Student: The target is mannose-1-phosphate guanylyltransferase/mannose-6-phosphate isomerase, or possibly one domain of it: MGDIDRLAAVIRDERPWGGFERFTLNETSTVKIIDVAPGQRLSLQRHKSRDELWVALDPGCVFEIDGERTEPDVGDRVLIRAGQTHRLSSSGPATRILEIAFGHFDEDDIERLEDAYGRS

The starting nanobody, numbered sequentially along its chain, is: QVQLQESGGGLVQAGESLRLSCAASGGTLIIAAMGWFRQAPGKEREFVASITWSGKAIYAMDFVKGRFTISRDNSKNTLYLQMNSLKPEDTAVYYCAAALRSLYAKDAKSYDYWGQGTQVTVSS

Predicted starting complex, target first:
């Protein structure tokens, strides 16, 4: 599902007027822009059956993936493999990412890993 | 598959400069970071520098003190390493590598794809 074959469909195509990045070609995916309010953060999560690509759209993104905290600049991207823990937050300003979830999207596949408060 | 091919290695005299290139093909647009490693005979492969898609560079502190510059051209899917003031100690096979899942990868285990290497030999 999120294997090497999906990587082959992701291309940059150079044209006289510029170009484009094509992340999928005729395959099932779910595409979101996620907005994070100033200083806020999402739950730490894991998905067992899908890979996702995160692309920073604004300054101020903080990516926490398998415990590694990074602050991408606009355009930076990371692949999150099935099973990796991940969290998006803001370092201060309102911020956004593009999220491409490859394959079938199932909200029941979400595992929240935050500490001790009443969600389960 | 991401495929990586280094070029630009060769024999140079101490004090000279050399520019390495690494051409990337395949699923290059999901690469979080690209990097250079090197391996001298009898030594372990060591981190030299890495750069994110946006151009943020990280250097190994001890042996790159202002002598090496990493860069990338995303429109050409090419990574570069400019090596100035070369010393005999810089003699090694230089490897290009790509990481999909980590922006700040310094450990070789964080890199998913590797080139075949290009030899740099610096004579005294």
């Amino acid at each position: 599902m999120g294997d090497i074959d999906r990587l082959a469909a992701v291309i940059r195509d150079e044209r006289p007027w510029g170009g484009f990045e094509r992340f999928t070609l005729n395959e099932t995916s779910t595409v979101k822009i996620i907005d994070v309010a100033p200083g806020q953060r999402l739950s730490l999560q894991r998905h067992k059956s899908r890979d996702e690509l995160w692309v920073a759209l604004d300054p101020g993104c903080v990516f926490e993936i398998d415990g590694e905290r990074t602050e991408p600049d606009v355009g930076d991207r990371v692949l999150i493999r099935a099973g990796q823990t991940h969290r998006l937050s803001s370092s201060g300003p309102a911020t956004r990412i593009l999220e491409i979830a490859f394959g079938h999207f199932d909200e029941d596949d979400i595992e929240r890993l935050e500490d001790a408060y009443g969600r389960s | 598959q991401v495929q990586l091919q280094e070029s630009g290695g060769g024999l140079v005299q101490a004090g000279e400069s050399l520019r390495l290139s690494c051409a990337a093909s395949g699923g290059t647009l999901i690469i979080a970071a690209m990097g250079w490693f090197r391996q001298a005979p009898g030594k372990e492969r060591e981190f030299v520098a890495s750069i994110t898609w946006s151009g943020k560079a990280i250097y190994a502190m001890d042996f790159v003190k202002g002598r090496f510059t990493i860069s990338r051209d995303n429109s050409k899917n090419t990574l570069y390493l400019q090596m100035n003031s070369l010393k005999p100690e810089d003699t090694a096979v230089y490897y290009c590598a790509a990481a999909l899942r980590s922006l700040y990868a310094k450990d070789a285990k964080s890199y998913d794809y590797w080139g075949q290497g290009t030899q740099v030999t610096v004579s005294s």

Tutor: All structures and effects on binding here are a prediction model's informed guesses, not measurements.

Student: One variant has isoleucine in place of Thr28 in CDR1 and tyrosine in place of Ser102 in CDR3. Thr28 grazes target Val10, and Ser102 hydrogen-bonds to target Glu68. Would this variant improve our hit?

Tutor: Yes, a predicted improvement, so it becomes the parent. Ile28 still grazes Val10, while Tyr102 gives up the hydrogen bond and only brushes target Gln84. These contacts don't explain the gain.

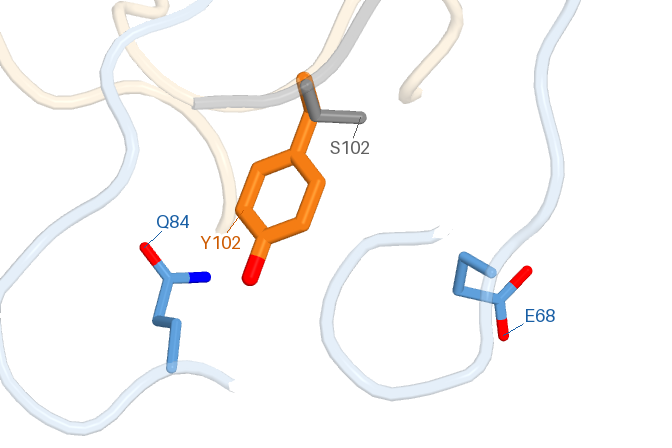
Tyrosine in place of Ser102 near target Glu68 and Gln84, with old side chains gray, new ones orange and target residues blue. Only one of the repeated predictions is pictured each time, with dashes for its possible hydrogen bonds; only those that persist from model to model count as bonds in the text.

Student: In CDR1, Ile30 packs against target Leu7, Val10 and Leu53, and Ala32 against target Val78. Are lysine in place of Ile30 and glutamine in place of Ala32 harmful or helpful?

Tutor: Very harmful in the prediction, which finds no reliable pose. Long polar side chains probably suit this hydrophobic patch badly, though either could be responsible. The parent stays.

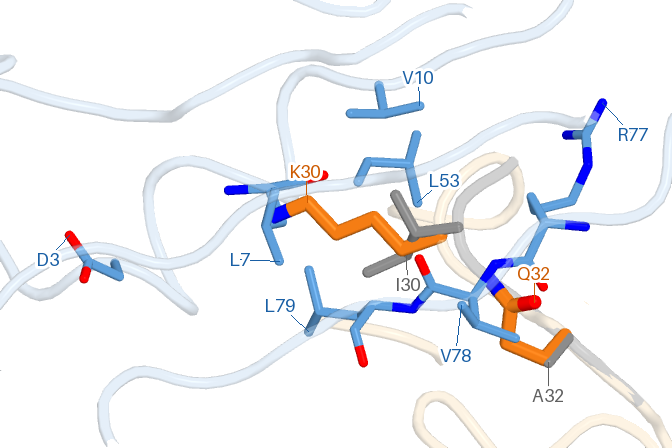
Lys30 and Gln32 overlaid on the parent's pose, near target Leu7, Val10, Leu53 and Val78.

Student: Ser54 in CDR2 hydrogen-bonds to target Asp76, and Leu100 in CDR3 packs and pairs backbones with target Leu79. With tyrosine in place of Ser54 and threonine in place of Leu100, might binding be poorer?

Tutor: Yes, much poorer binding is expected, with no trustworthy pose. Tyrosine may be too large for serine's spot, and threonine offers Leu79 less hydrophobic surface.

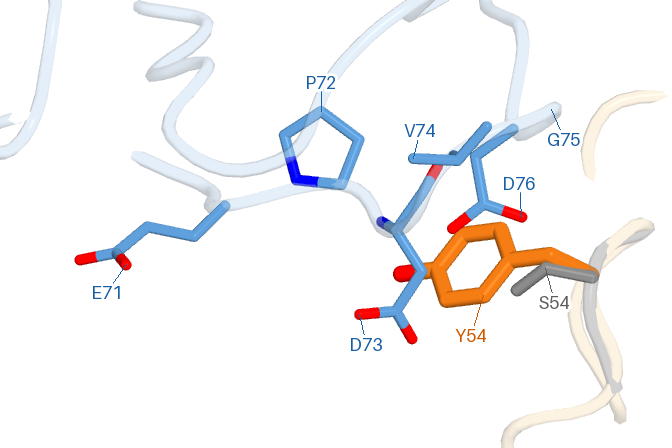
Tyrosine in place of Ser54, overlaid on the parent's pose, near target Asp73 and Asp76.

Student: Thr52 in CDR2 hydrogen-bonds to target Asp76, and Leu103 in CDR3 rests on target Pro72, Asp76 and Val78. Does binding rise with asparagine in place of Thr52 and valine in place of Leu103?

Tutor: No, predicted binding falls sharply. Asn52 hydrogen-bonds to both Asp73 and Asp76 of the target, but the shorter Val103 loses Val78 and picks up target Thr70. Extra polar contacts may not repay the lost hydrophobic packing.

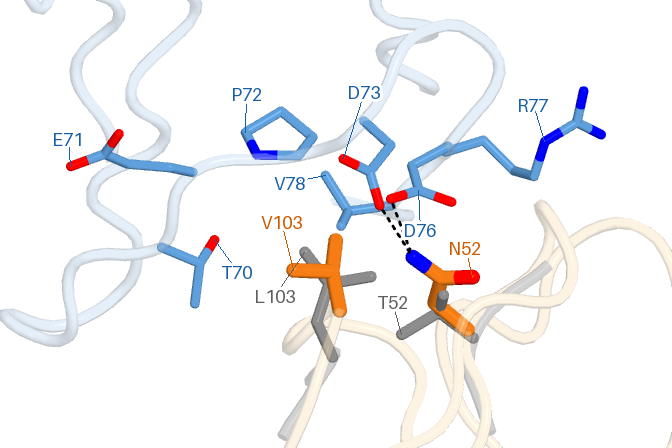
Asn52 and Val103 near target Thr70, Pro72, Asp73, Asp76 and Val78.

Student: Which way does binding move with serine in place of that same Leu103 and methionine in place of Tyr113, a CDR3 residue skimming target Ile4?

Tutor: Steeply downward in the model, with no dependable pose. Serine can hardly cover Pro72 and Val78. As with valine, shrinking Leu103 looks costly, though Met113 may contribute.

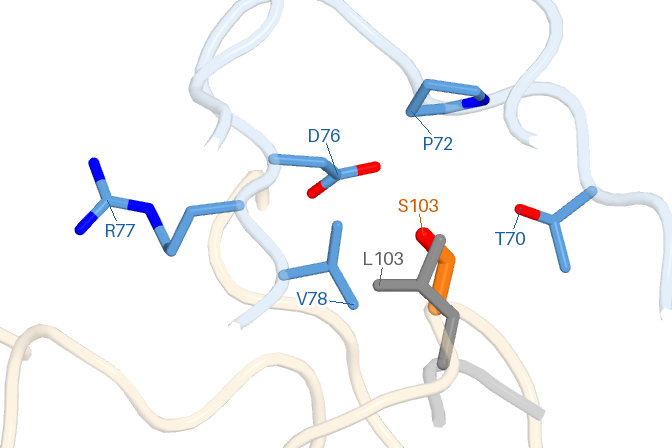
Serine in place of Leu103 near target Pro72, Asp76 and Val78.

Student: Ile31 in CDR1 just brushes target Arg77, and Leu100 lies against target Leu79. Would proline in place of Ile31 and aspartate in place of Leu100 improve on the parent?

Tutor: No, a large predicted setback. Pro31 still brushes Arg77, and Asp100 keeps the Leu79 contacts and adds a salt bridge to target Arg81. However, binder Arg101 now sits close to that like-charged arginine. Repulsion, a charge against Leu79 or a proline-stiffened loop could outweigh the bridge.

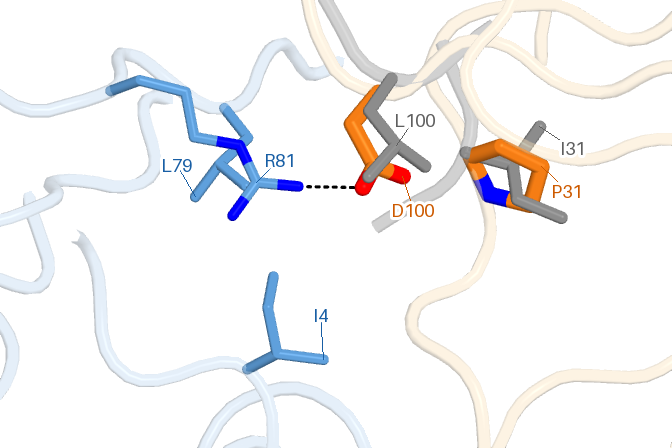
Asp100 and Pro31, with target Ile4, Leu79 and Arg81.

Student: Ile30 occupies the target's Leu7 patch, and Trp53 in CDR2 lies on target Gly75 and Arg77. Do methionine in place of Ile30 and asparagine in place of Trp53 help or harm?

Tutor: They are predicted to do considerable harm. Met30 keeps target Leu7 and Leu53 but trades Val10 for the target's Phe102. Asn53 hydrogen-bonds to the Gly75 backbone and still meets Arg77, yet probably cannot replace a broad aromatic face.

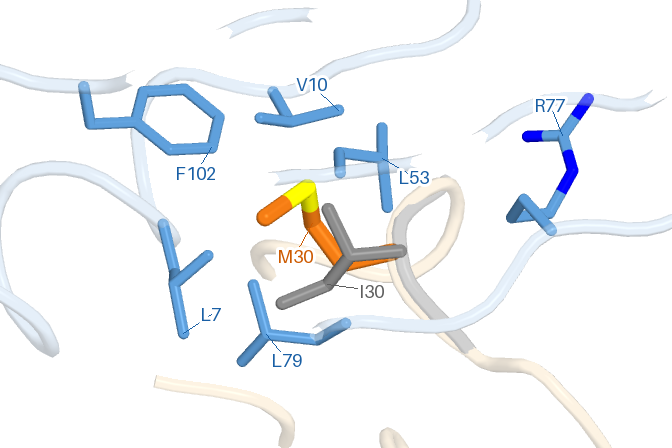
Methionine in place of Ile30 among target Leu7, Val10, Leu53 and Phe102.

Student: Tyr104 in CDR3 packs on target Thr70 and hydrogen-bonds to the backbone of target Glu71. Might arginine in place of Tyr104, with glutamine in place of the lightly engaged Ile31, weaken binding?

Tutor: Yes, far weaker binding is expected. Gln31 still only grazes target Arg77. Arg104 keeps Thr70 and forms a salt bridge with target Glu68, but loses the Glu71 bond. An exposed charge pair may be worth less than a ring here, or position 31 may need to stay hydrophobic.

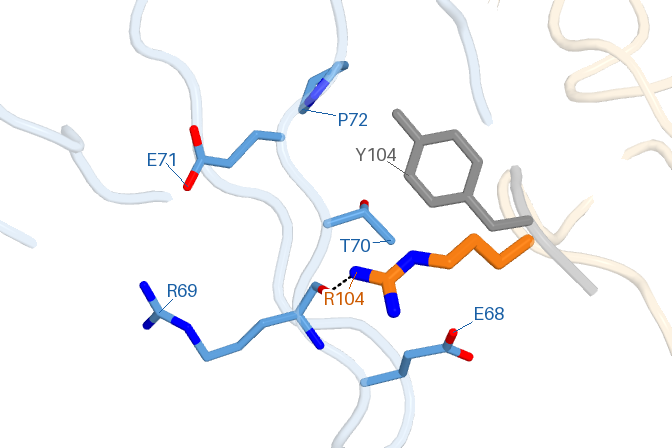
Arginine in place of Tyr104 near target Glu68, Thr70 and Glu71.

Student: Take phenylalanine in place of Ile30, on the target's hydrophobic patch, and asparagine in place of Ser54, which bonds to target Asp76. Does binding rise?

Tutor: No, it drops heavily in the prediction, and no convincing pose emerges. Both side chains grow, so crowding at either site is plausible.

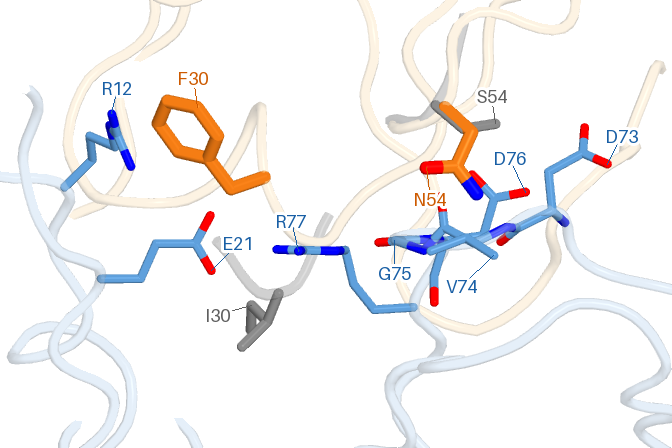
Phe30 and Asn54 overlaid on the parent's pose, with target Arg12, Glu21, Asp76 and Arg77.

Student: In CDR2, Thr52 bonds to target Asp76, and Lys56 makes glancing contact with target Asp73. Which direction does binding take with proline in place of Thr52 and leucine in place of Lys56?

Tutor: Far downward, by prediction, with the pose left uncertain. Proline cannot donate a hydrogen bond and leucine removes a positive charge, so the pair probably matches these aspartates poorly.

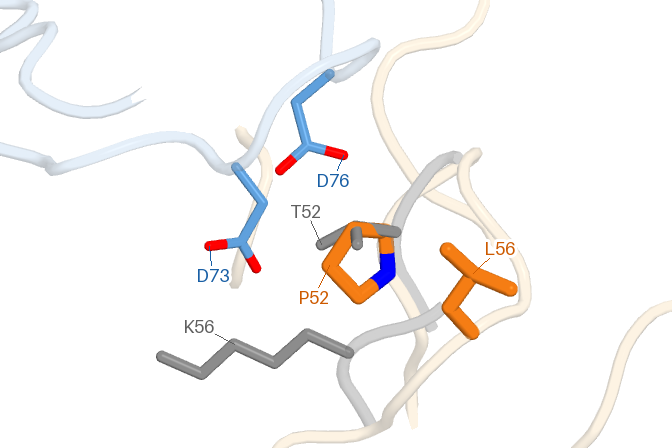
Pro52 and Leu56 overlaid on the parent's pose, near target Asp73 and Asp76.

Student: Leu29 in CDR1 packs on target Val10, Ile11, Arg12 and Glu21, with a backbone bond to target Arg77. Would aspartate in place of Leu29, plus phenylalanine in place of Ile30 on the neighboring patch, improve our hit?

Tutor: No, a predicted setback, though a milder one. Asp29 keeps the backbone bond but sheds most of the packing and likely repels Glu21. Phe30 settles against target Ile4, Phe23, Leu53 and Phe102. Since the ring can fit, Asn54 becomes the stronger suspect in the earlier pairing.

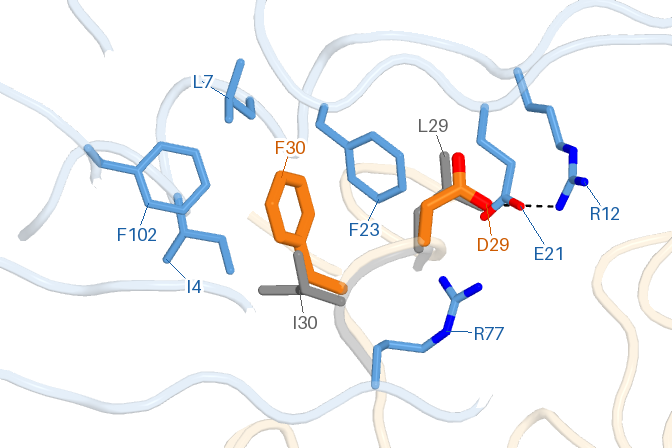
Asp29 and Phe30 with target Ile4, Arg12, Glu21, Phe23 and Phe102.

Student: Ser54 bonds to target Asp76, and Tyr104 engages target Thr70 and Glu71. Are aspartate in place of Ser54 and glutamate in place of Tyr104 harmful or helpful?

Tutor: Severely harmful in the model. The nanobody docks differently, with Asp54 against target Ile11 and Glu104 finding no stable partner. The acidic stretch they originally faced probably repels the new negative charges.

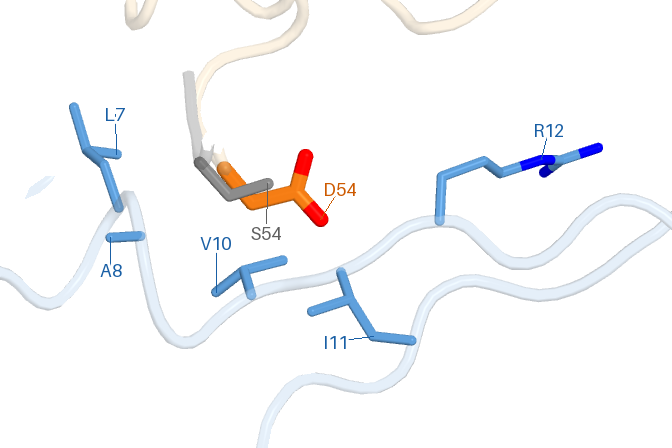
Aspartate in place of Ser54, with the parent overlaid on the variant's pose, near target Val10, Ile11 and Arg12.

Student: Ile31 grazes target Arg77, and Arg101 in CDR3 leans on target Arg81. Might leucine in place of Ile31 and threonine in place of Arg101 bind more poorly?

Tutor: No, this variant should bind better, and it becomes the parent. Leu31 still grazes Arg77. Thr101 packs on target Ile65 and Leu79 and hydrogen-bonds to the Leu79 backbone, while binder Tyr102 gains contacts with target Ile65, Asp66 and Glu68. Removing a positive charge beside Arg81 plausibly lets CDR3 settle, though neither substitution is tested alone.

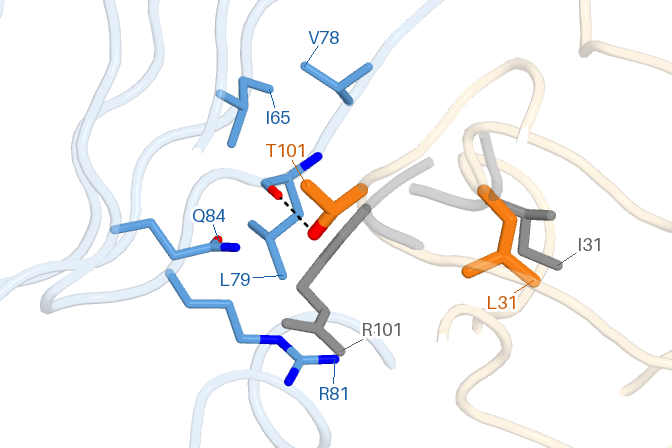
Thr101 and Leu31, with target Ile65, Leu79 and Arg81.

Student: Ala32 rests on target Val78, and Tyr104 has its contacts with target Thr70 and Glu71. Does binding rise with serine in place of Ala32 and phenylalanine in place of Tyr104?

Tutor: Yes, predicted binding rises, and both carry forward into the new parent. Ser32 has no lasting contact, and Phe104 keeps Thr70 without the Glu71 bond, so the ring seems to matter more than the hydroxyl. CDR1 also shifts: binder Gly27 pairs backbones with target Val10, and Ile30 takes over target Arg12 and Glu21 from Leu29. That rearrangement may underlie the gain.

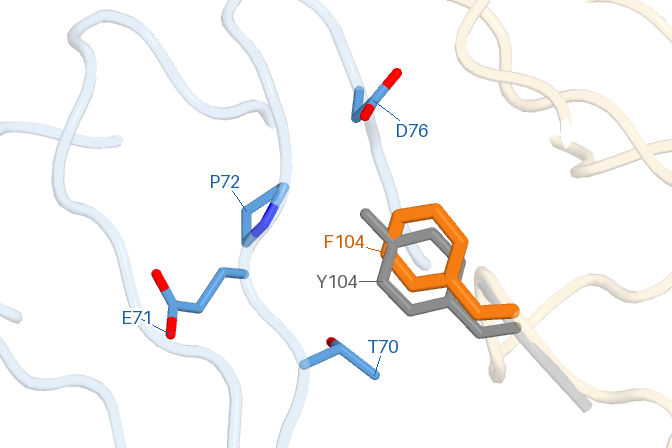
Phenylalanine in place of Tyr104 near target Thr70, Glu71 and Pro72.

Student: Gly27 now bonds to the backbones of target Leu7 and Val10. Tyr102 packs on target Ile65 and Glu68 and hydrogen-bonds to target Gln84. Where does binding go with proline in place of Gly27 and phenylalanine in place of Tyr102?

Tutor: Sharply downward in the prediction, without a credible pose. Proline lacks glycine's flexibility and backbone NH, and phenylalanine lacks the hydroxyl. Either loss could be responsible.

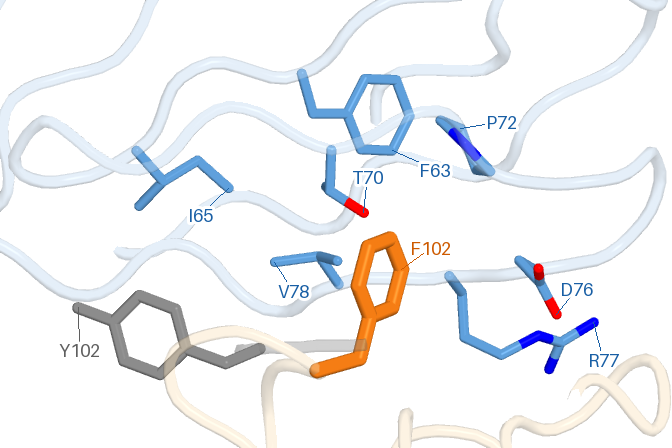
Phenylalanine in place of Tyr102, with target Phe63, Ile65, Thr70 and Val78.

Student: Thr52 packs on and bonds to target Asp76, and Leu100 still pairs with target Leu79. Would isoleucine in place of Thr52 and tyrosine in place of Leu100 improve on the parent?

Tutor: No, a major predicted setback. Ile52 touches Asp76 but loses the hydrogen bond. Tyr100 keeps Leu79 and reaches target Leu7, yet binder Trp53, Tyr102 and Leu103 each lose some packing. The added bulk may unseat neighboring residues.

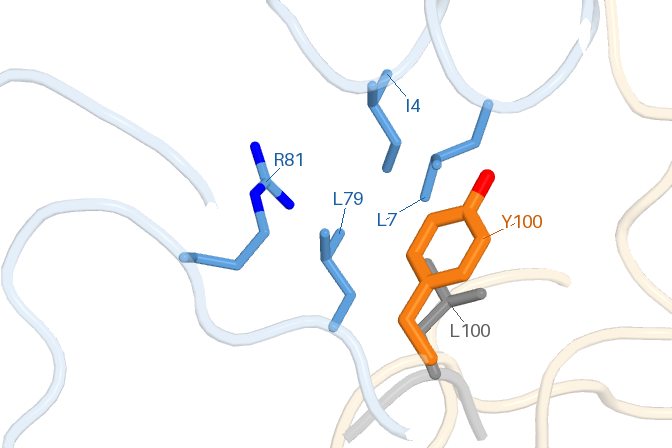
Tyrosine in place of Leu100 near target Leu7, Leu79 and Arg81.

Student: Trp53 lies on target Glu21, Gly75 and Arg77, hydrogen-bonding to Glu21. Thr101 touches target Ile65 and bonds to the target's Leu79 backbone. Do arginine in place of Trp53 and valine in place of Thr101 help or harm?

Tutor: They are expected to harm greatly, leaving no well-defined pose. Arginine would bring a like charge to Arg77, and valine keeps threonine's shape without its hydroxyl. Both are plausible causes.

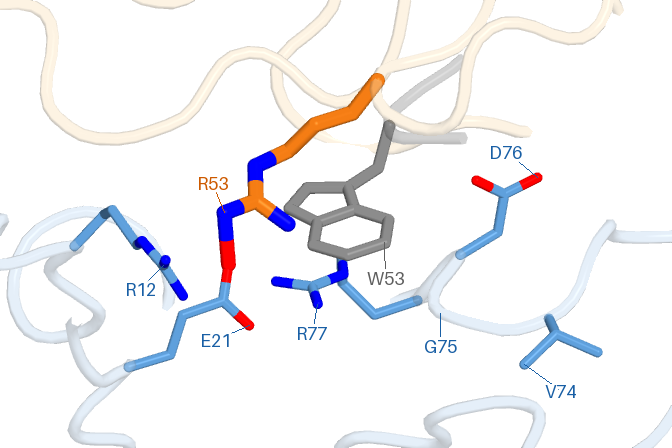
Arginine in place of Trp53 near target Arg12, Glu21, Gly75 and Arg77.

Student: Which design comes out best overall?

Tutor: The parent carrying Ile28, Leu31, Ser32, Thr101, Tyr102 and Phe104. It has a confidently modelled interface and is predicted to bind far better than the starting nanobody: QVQLQESGGGLVQAGESLRLSCAASGGILILSAMGWFRQAPGKEREFVASITWSGKAIYAMDFVKGRFTISRDNSKNTLYLQMNSLKPEDTAVYYCAAALTYLFAKDAKSYDYWGQGTQVTVSS

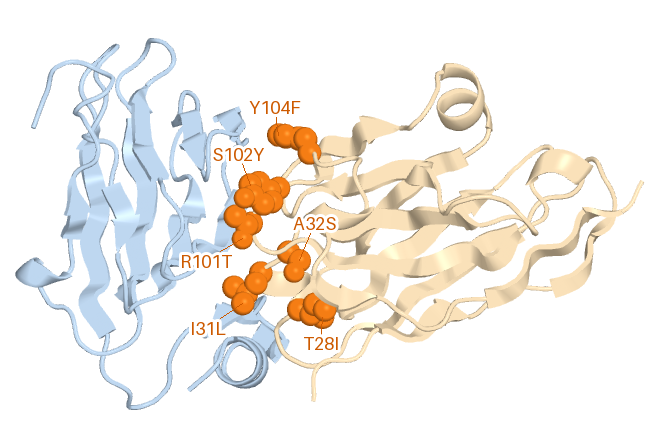
The final complex, with the target pale blue, the nanobody pale orange and side chains differing from the start as orange spheres.

Student: What does this target want from a binder?

Tutor: Substitutions come in pairs, so single-position preferences are inferences. In CDR1, the predictions favor a flexible Gly27 for backbone pairing, followed by aliphatic side chains. In the best design, Ile30 covers target Val10, Arg12 and Glu21, while Leu31 fills the patch of target Leu7, Val10, Phe23 and Leu53.

In CDR2, they favor small hydroxyl residues, Thr52 and Ser54, against target Asp76, with Trp53's broad ring over target Arg77. In CDR3, they favor Leu100 and Thr101 along target Leu79, Tyr102 between target Ile65 and Gln84, a full-length Leu103 over target Pro72 and Val78, and an aromatic residue at 104 on target Thr70.

They disfavor like charges near target Glu21, Asp76, Arg77 and Arg81, prolines at the loop positions tried, and trading hydrophobic packing for a salt bridge or an extra hydrogen bond.